The binder covers a largely helical surface of Replication factor A protein 3 from Mucoromycotina. A strip of nonpolar and aromatic side chains runs along the target's C-terminal region, bordered by a polar loop, several basic residues and the N-terminus.

Target sequence: MEKPTARINSALREKFVGQTVRVSGKMISLSGNTAVVESTDNGQILVHLNGESQWGTDYIEVIGQVEPDFTLKEFKTTNLGNDFNLELANKVVEYSQKCPDMFF

The starting design is a 90-residue minibinder that meets this surface mainly through its third and fourth helices.

Starting sequence: QELSDEELERLYERLRRAYERVGGGFRPDSEFFAAIVNNPAQRLFLRDIVREFDERGPFGSPSVSKETRAAALSFLLIILEAEREYRRRQ

All structures and binding outcomes here are computed predictions, and none is measured. Mutations always refer to the binder.

Trial 1, R56W/G57W/S61N/A72M, leaves predicted affinity about level. In helix 3, W56 keeps the contact with target P4 and adds target M1 and F103, while loop residue W57 reaches target M102. Position 61 stays peripheral, and M72 in helix 4 trades target M102 for C99. The added bulk brings no net benefit, so the starting design is kept.

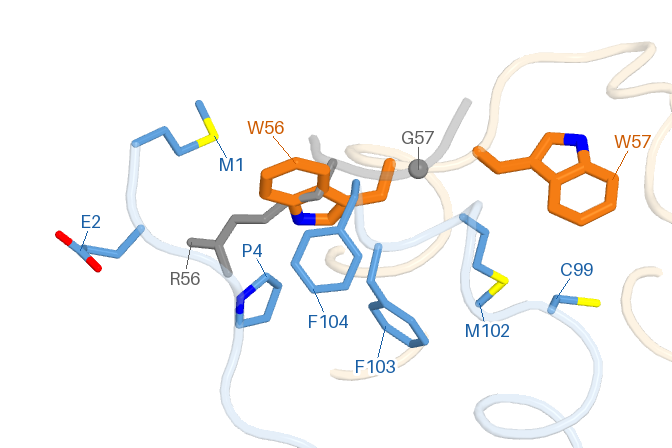
R56W and G57W near target M1, P4, M102 and F103, with old side chains in gray, new ones in orange and target residues in blue. Dashes in these pictures mark polar contacts in a single prediction; the description keeps to bonds found in a majority of the models.

With F32Y/A41L in trial 2, predicted affinity falls sharply. The original F32 in helix 2 rests against target L88 and K91, whereas A41 in helix 3 only grazes the target. The variant cannot be placed reliably, and either the new hydroxyl or the larger leucine could be responsible.

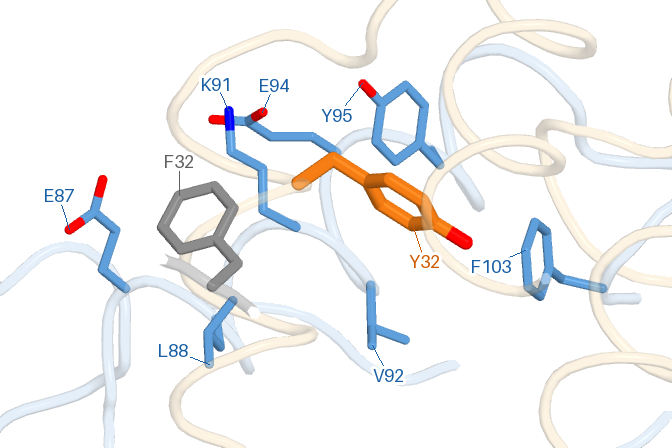
F32Y, overlaid on the earlier pose, near target L88 and K91.

Trial 3 tests F32Y/F75I, and predicted affinity again falls far, leaving no dependable binding mode. F75 in helix 4 lies across target K91, V92 and Y95, a span that isoleucine may cover poorly. The recurrence of F32Y makes tyrosine suspect, though it is not isolated.

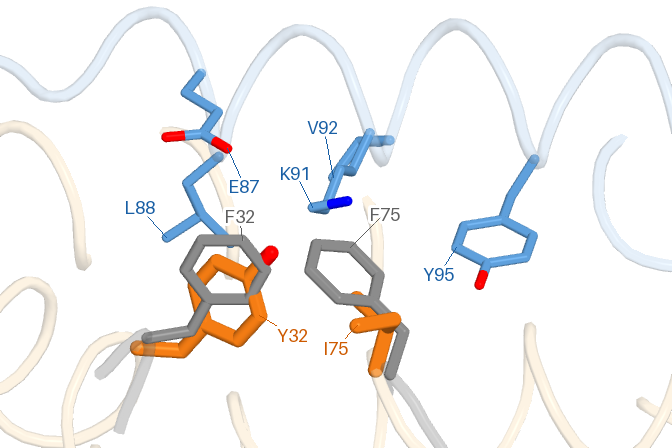
F32Y and F75I beside target L88, K91, V92 and Y95.

Q42N/L76I, in trial 4, brings a large fall in predicted affinity. Q42 in helix 3 hydrogen-bonds to the backbone of target N85 and nestles against target F84 and L88, while L76 in helix 4 touches target F103. Shortening the amide or reshaping the leucine could spoil these fits, but the variant's placement is too uncertain to tell.

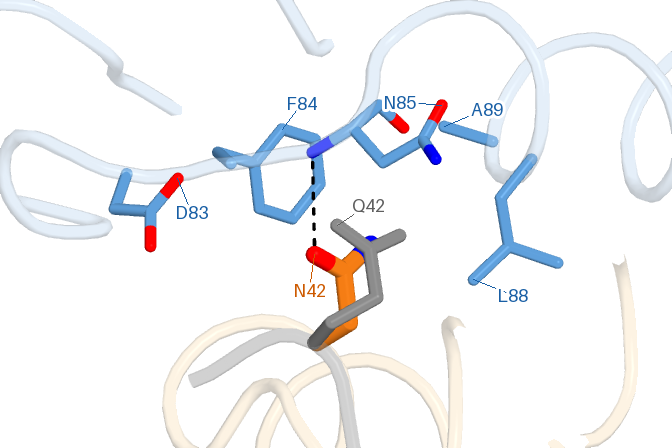
Q42N beside target F84, N85 and L88.

In trial 5, F32P/F45I/F53Y/A72G, predicted affinity falls steeply. In helix 3, F45 originally covers target F84 and A89, and F53 meets target M102. Both are altered while proline and glycine enter helices, which they tend to destabilize. With no credible complex, packing and folding effects cannot be separated.

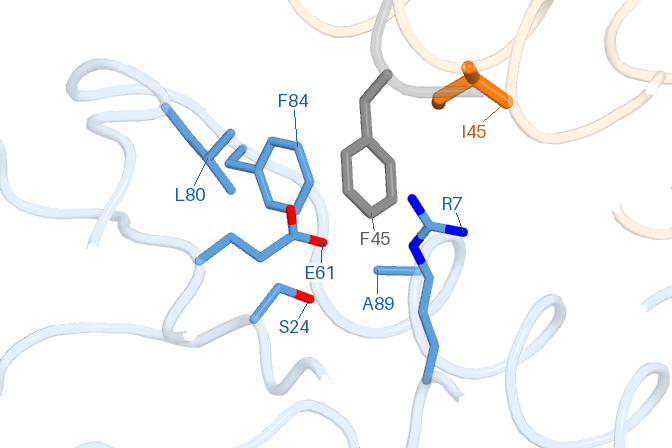
F45I, overlaid on the earlier pose, near target R7, F84 and A89.

Trial 6 introduces N39M/L46M/E52L/L76H, and predicted affinity falls heavily. Loop residue N39 had hydrogen-bonded to the backbone of target D83, and E52 in helix 3 had paired with target R7. Nonpolar side chains can do neither, and H76 brings polarity to a hydrophobic contact. These are plausible causes only, since no reliable pose emerges.

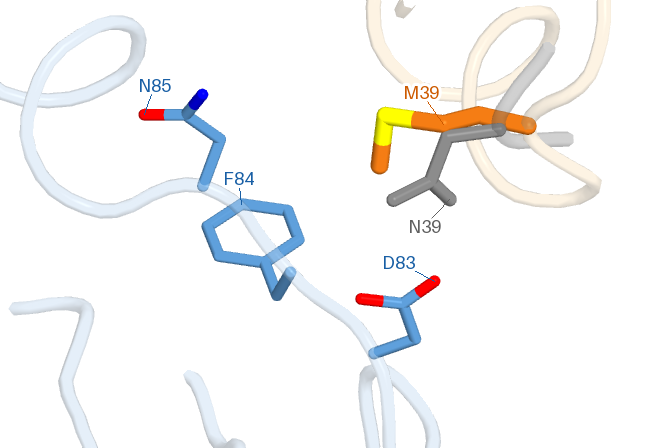
N39M, overlaid on the earlier pose, near target D83, F84 and N85.

For Q42F/P58R in trial 7, predicted affinity falls a long way, and the docking is uncertain. Loop residue P58 only brushes target D101, so suspicion leans toward position 42, where a ring cannot replace glutamine's hydrogen bond. The arginine may contribute too.

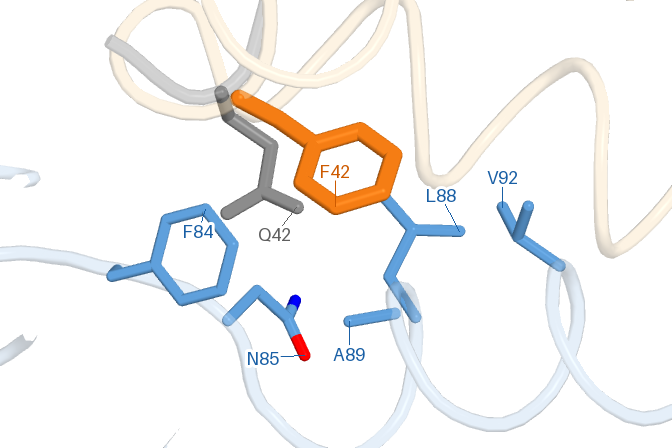
Q42F beside target F84, N85 and L88.

Trial 8, Q42E/F45I/E55D/L76Q, also makes predicted affinity fall sharply, with no trustworthy complex. E55 has no steady partner to lose, but the other mutations put a charge beside the target backbone, remove the ring against target F84 and make the neighbour of target F103 polar. Any of these could hurt.

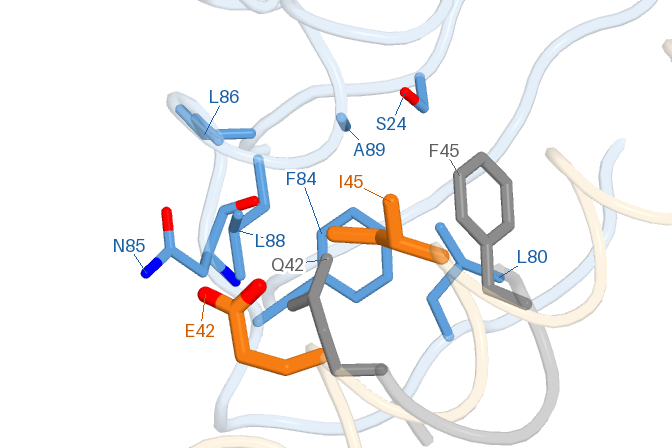
Q42E and F45I, overlaid on the earlier pose, near target F84, N85 and A89.

F45R/E52K/F59Y/V64I gives trial 9 a severe fall in predicted affinity. K52 reverses the charge that paired with target R7, and R45 brings charge to an aromatic contact. The loop mutations, at 59 beside target M102 and 64 beside target C99, are milder. Charge mismatch is a reasonable inference, although no reliable structure confirms it.

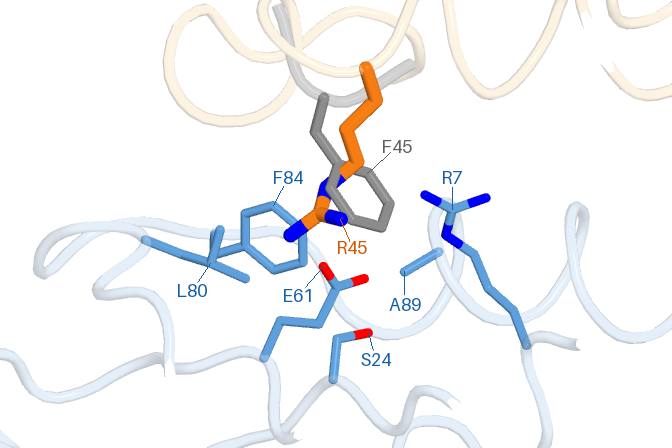
F45R, overlaid on the earlier pose, near target R7, E61 and F84.

Trial 10 makes the single mutation N39D, and predicted affinity falls drastically. The binder loses its defined placement, even though aspartate is nearly the same shape as asparagine. Probably N39 donates its hydrogen bond to the backbone of target D83. Aspartate cannot do so, and may also be repelled by that acidic residue.

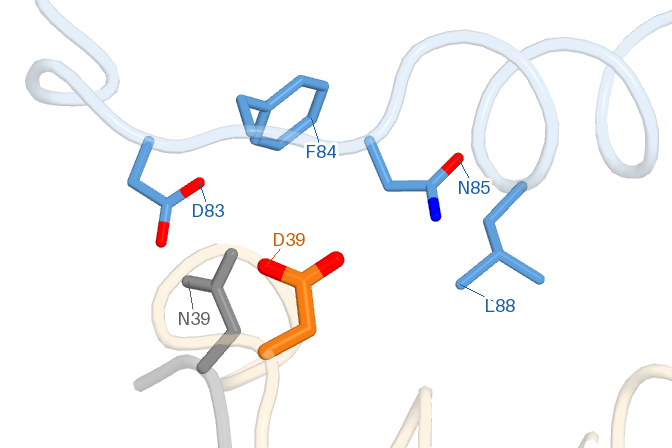
N39D, overlaid on the earlier pose, near target D83 and N85.

Under Q42W/V64D, in trial 11, predicted affinity falls steeply and no convincing complex forms. Tryptophan may be too large for the glutamine's niche by target N85, while aspartate puts a charge where valine touched target C99.

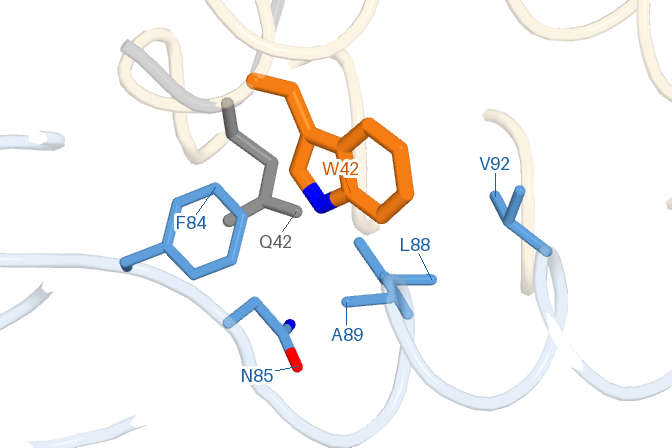
Q42W beside target F84, N85 and L88.

Trial 12 pairs Q42E/F59Y, and the fall in predicted affinity is large. Glutamate keeps glutamine's length but cannot donate a hydrogen bond to the backbone of target N85, echoing N39D. The pose is unresolved, however, and the added hydroxyl near target M102 cannot be cleared of blame.

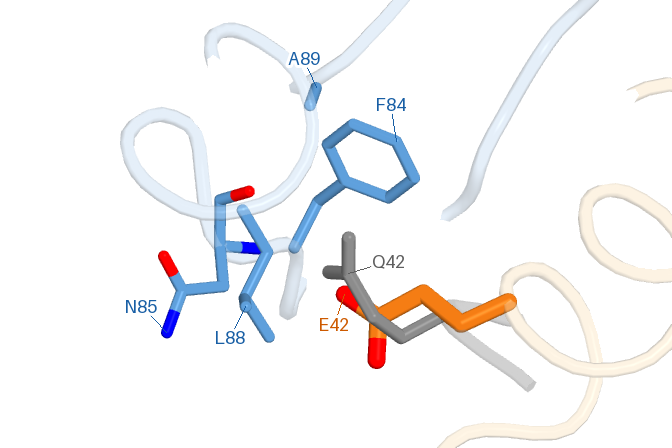
Q42E, overlaid on the earlier pose, near target F84, N85 and L88.

With F32V/A35E/R56V/A72L in trial 13, predicted affinity rises, and this becomes the best design so far. In helix 2, E35 hydrogen-bonds to target N85 and leans on target L88, both of which alanine scarcely reached. V56 adds target M1, M102 and F103 to the existing contact with target P4. V32 keeps target L88 but gives up K91, and L72 keeps target Y95 but gives up M102. Binder F53 and P58 also gain target Y95 and M102, respectively. The new hydrogen bond and nonpolar coverage may both help, but no single mutation can be credited.

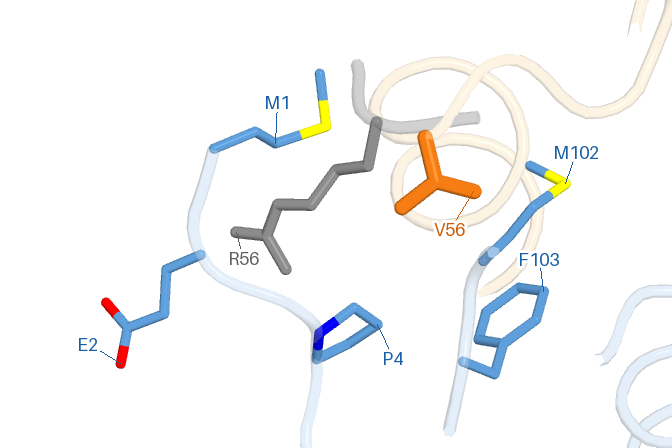
R56V among target M1, P4, M102 and F103.

Trial 14 adds I49V in helix 3, and predicted affinity rises, so the mutation is carried forward. Valine stays against target V92 but releases target R7. Binder F45 now meets that arginine, and binder E52 gains a salt bridge to target R22. Trimming one carbon seems to let the neighbours settle more closely.

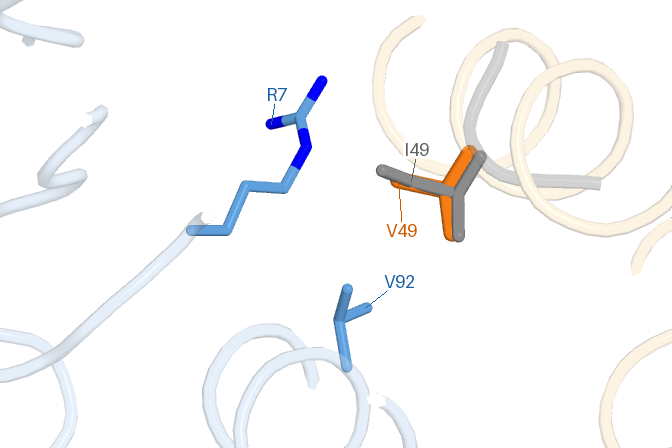
I49V beside target R7 and V92.

P58G, in trial 15, leaves predicted affinity essentially unchanged and is not adopted. Proline sits against target C99 and M102, whereas glycine only skims the methionine. These loop contacts apparently contribute little in this design.

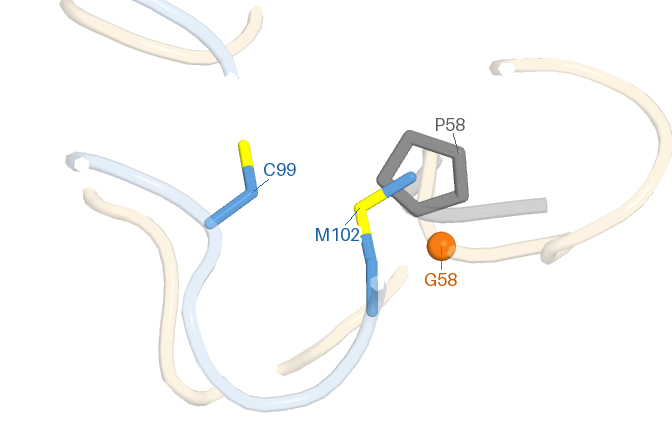
P58G near target C99 and M102.

Trial 16 tests Q42N alone, and predicted affinity falls, so glutamine stays. Asparagine retains the hydrogen bond to the backbone of target N85 and the contact with target F84, but no longer reaches target L88. Length therefore appears to matter alongside the amide. The loss is milder than in trial 4, which included L76I and began from a different design.

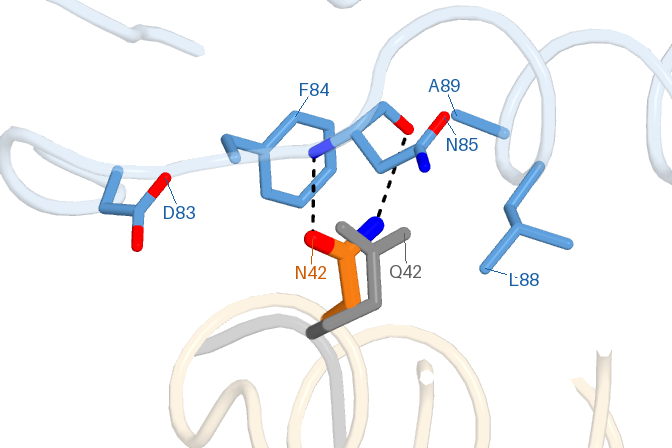
Q42N with target D83, F84, N85 and L88.

In trial 17, E55A/A71E, predicted affinity rises, and both mutations join the best design so far. E71 in helix 4 preserves alanine's packing and backbone hydrogen bond with target Y95, and adds a salt bridge to target K98. Position 55 hardly meets target M1 before or after. Elsewhere, binder F53 gains target V92 and binder P58 gains target F103, while binder S63 loses a hydrogen bond to target D101. The new charge pair is the likeliest explanation, though it is not tested alone.

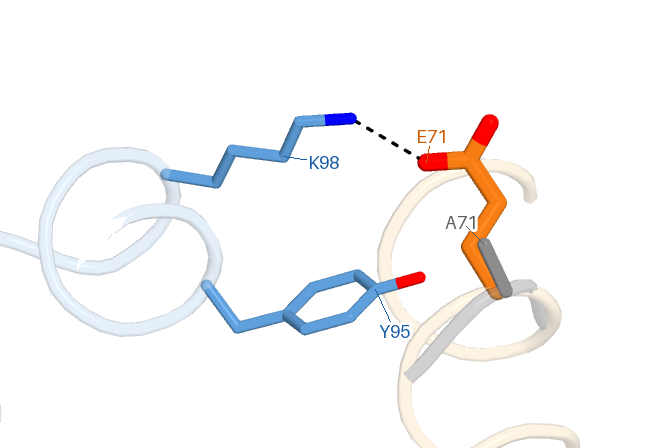
A71E beside target Y95 and K98.

Trial 18 applies V56R/P58G, and predicted affinity falls, so neither is kept. Arginine still touches target P4, M102 and F103, but glycine largely gives up proline's contacts with the latter two. Binder E52 loses target R22, and binder F53 loses target V92 and Y95, suggesting a shift of helix 3. The earlier neutrality of P58G points toward arginine, although that test preceded E55A/A71E.

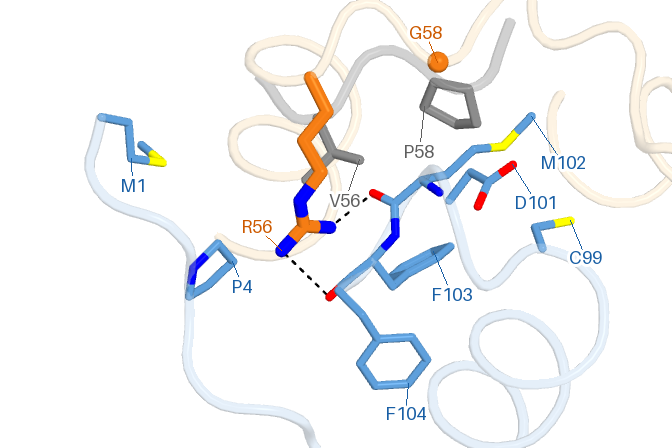
V56R and P58G near target P4, M102 and F103.

The best design overall comes from trial 17 and carries F32V/A35E/I49V/E55A/R56V/A71E/A72L. Its predicted affinity is far above that of the start, and its interface is modelled with confidence.

Final sequence: QELSDEELERLYERLRRAYERVGGGFRPDSEVFAEIVNNPAQRLFLRDVVREFDAVGPFGSPSVSKETRAELLSFLLIILEAEREYRRRQ

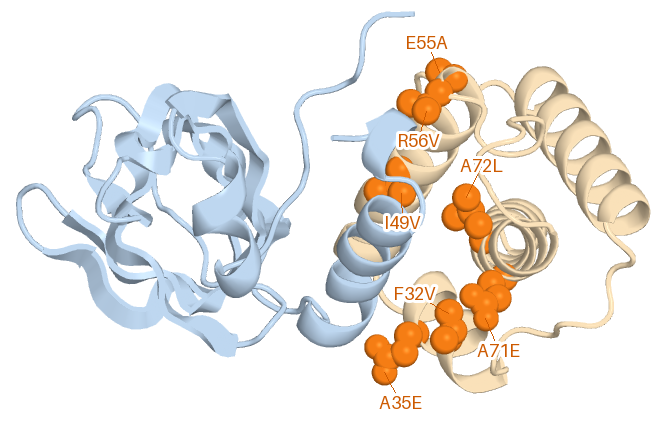
The final complex, with the target in pale blue, the binder in pale orange and side chains that differ from the start as orange spheres.

The predictions favor a binder with neutral amides against the target's loop backbone: asparagine at 39 for target D83, and glutamine at 42 for target N85 and L88. Single mutations support both choices, as well as a compact valine at 49 over target V92.

Along the nonpolar strip, the favored design uses F45 against target F84 and A89, and F53 and F75 against target V92 and Y95. Aliphatic side chains fill in around them, with V32 and L46 on target L88, L72 on target Y95, and V56 on target P4, M102 and F103. Glutamates suit the rim, where binder E35 meets target N85, E52 meets target R7 and R22, and E71 meets target K98. These preferences rest on modelled contacts and combined mutations, so they are less certain.

The clearest things to avoid are an acid at binder position 39 and a shorter amide at 42. Combined mutations also argue against acidic or aromatic residues at 42, tyrosine at 32, arginine at 56, proline or glycine within the contacting helices, and replacement of F45, E52, F75 or L76.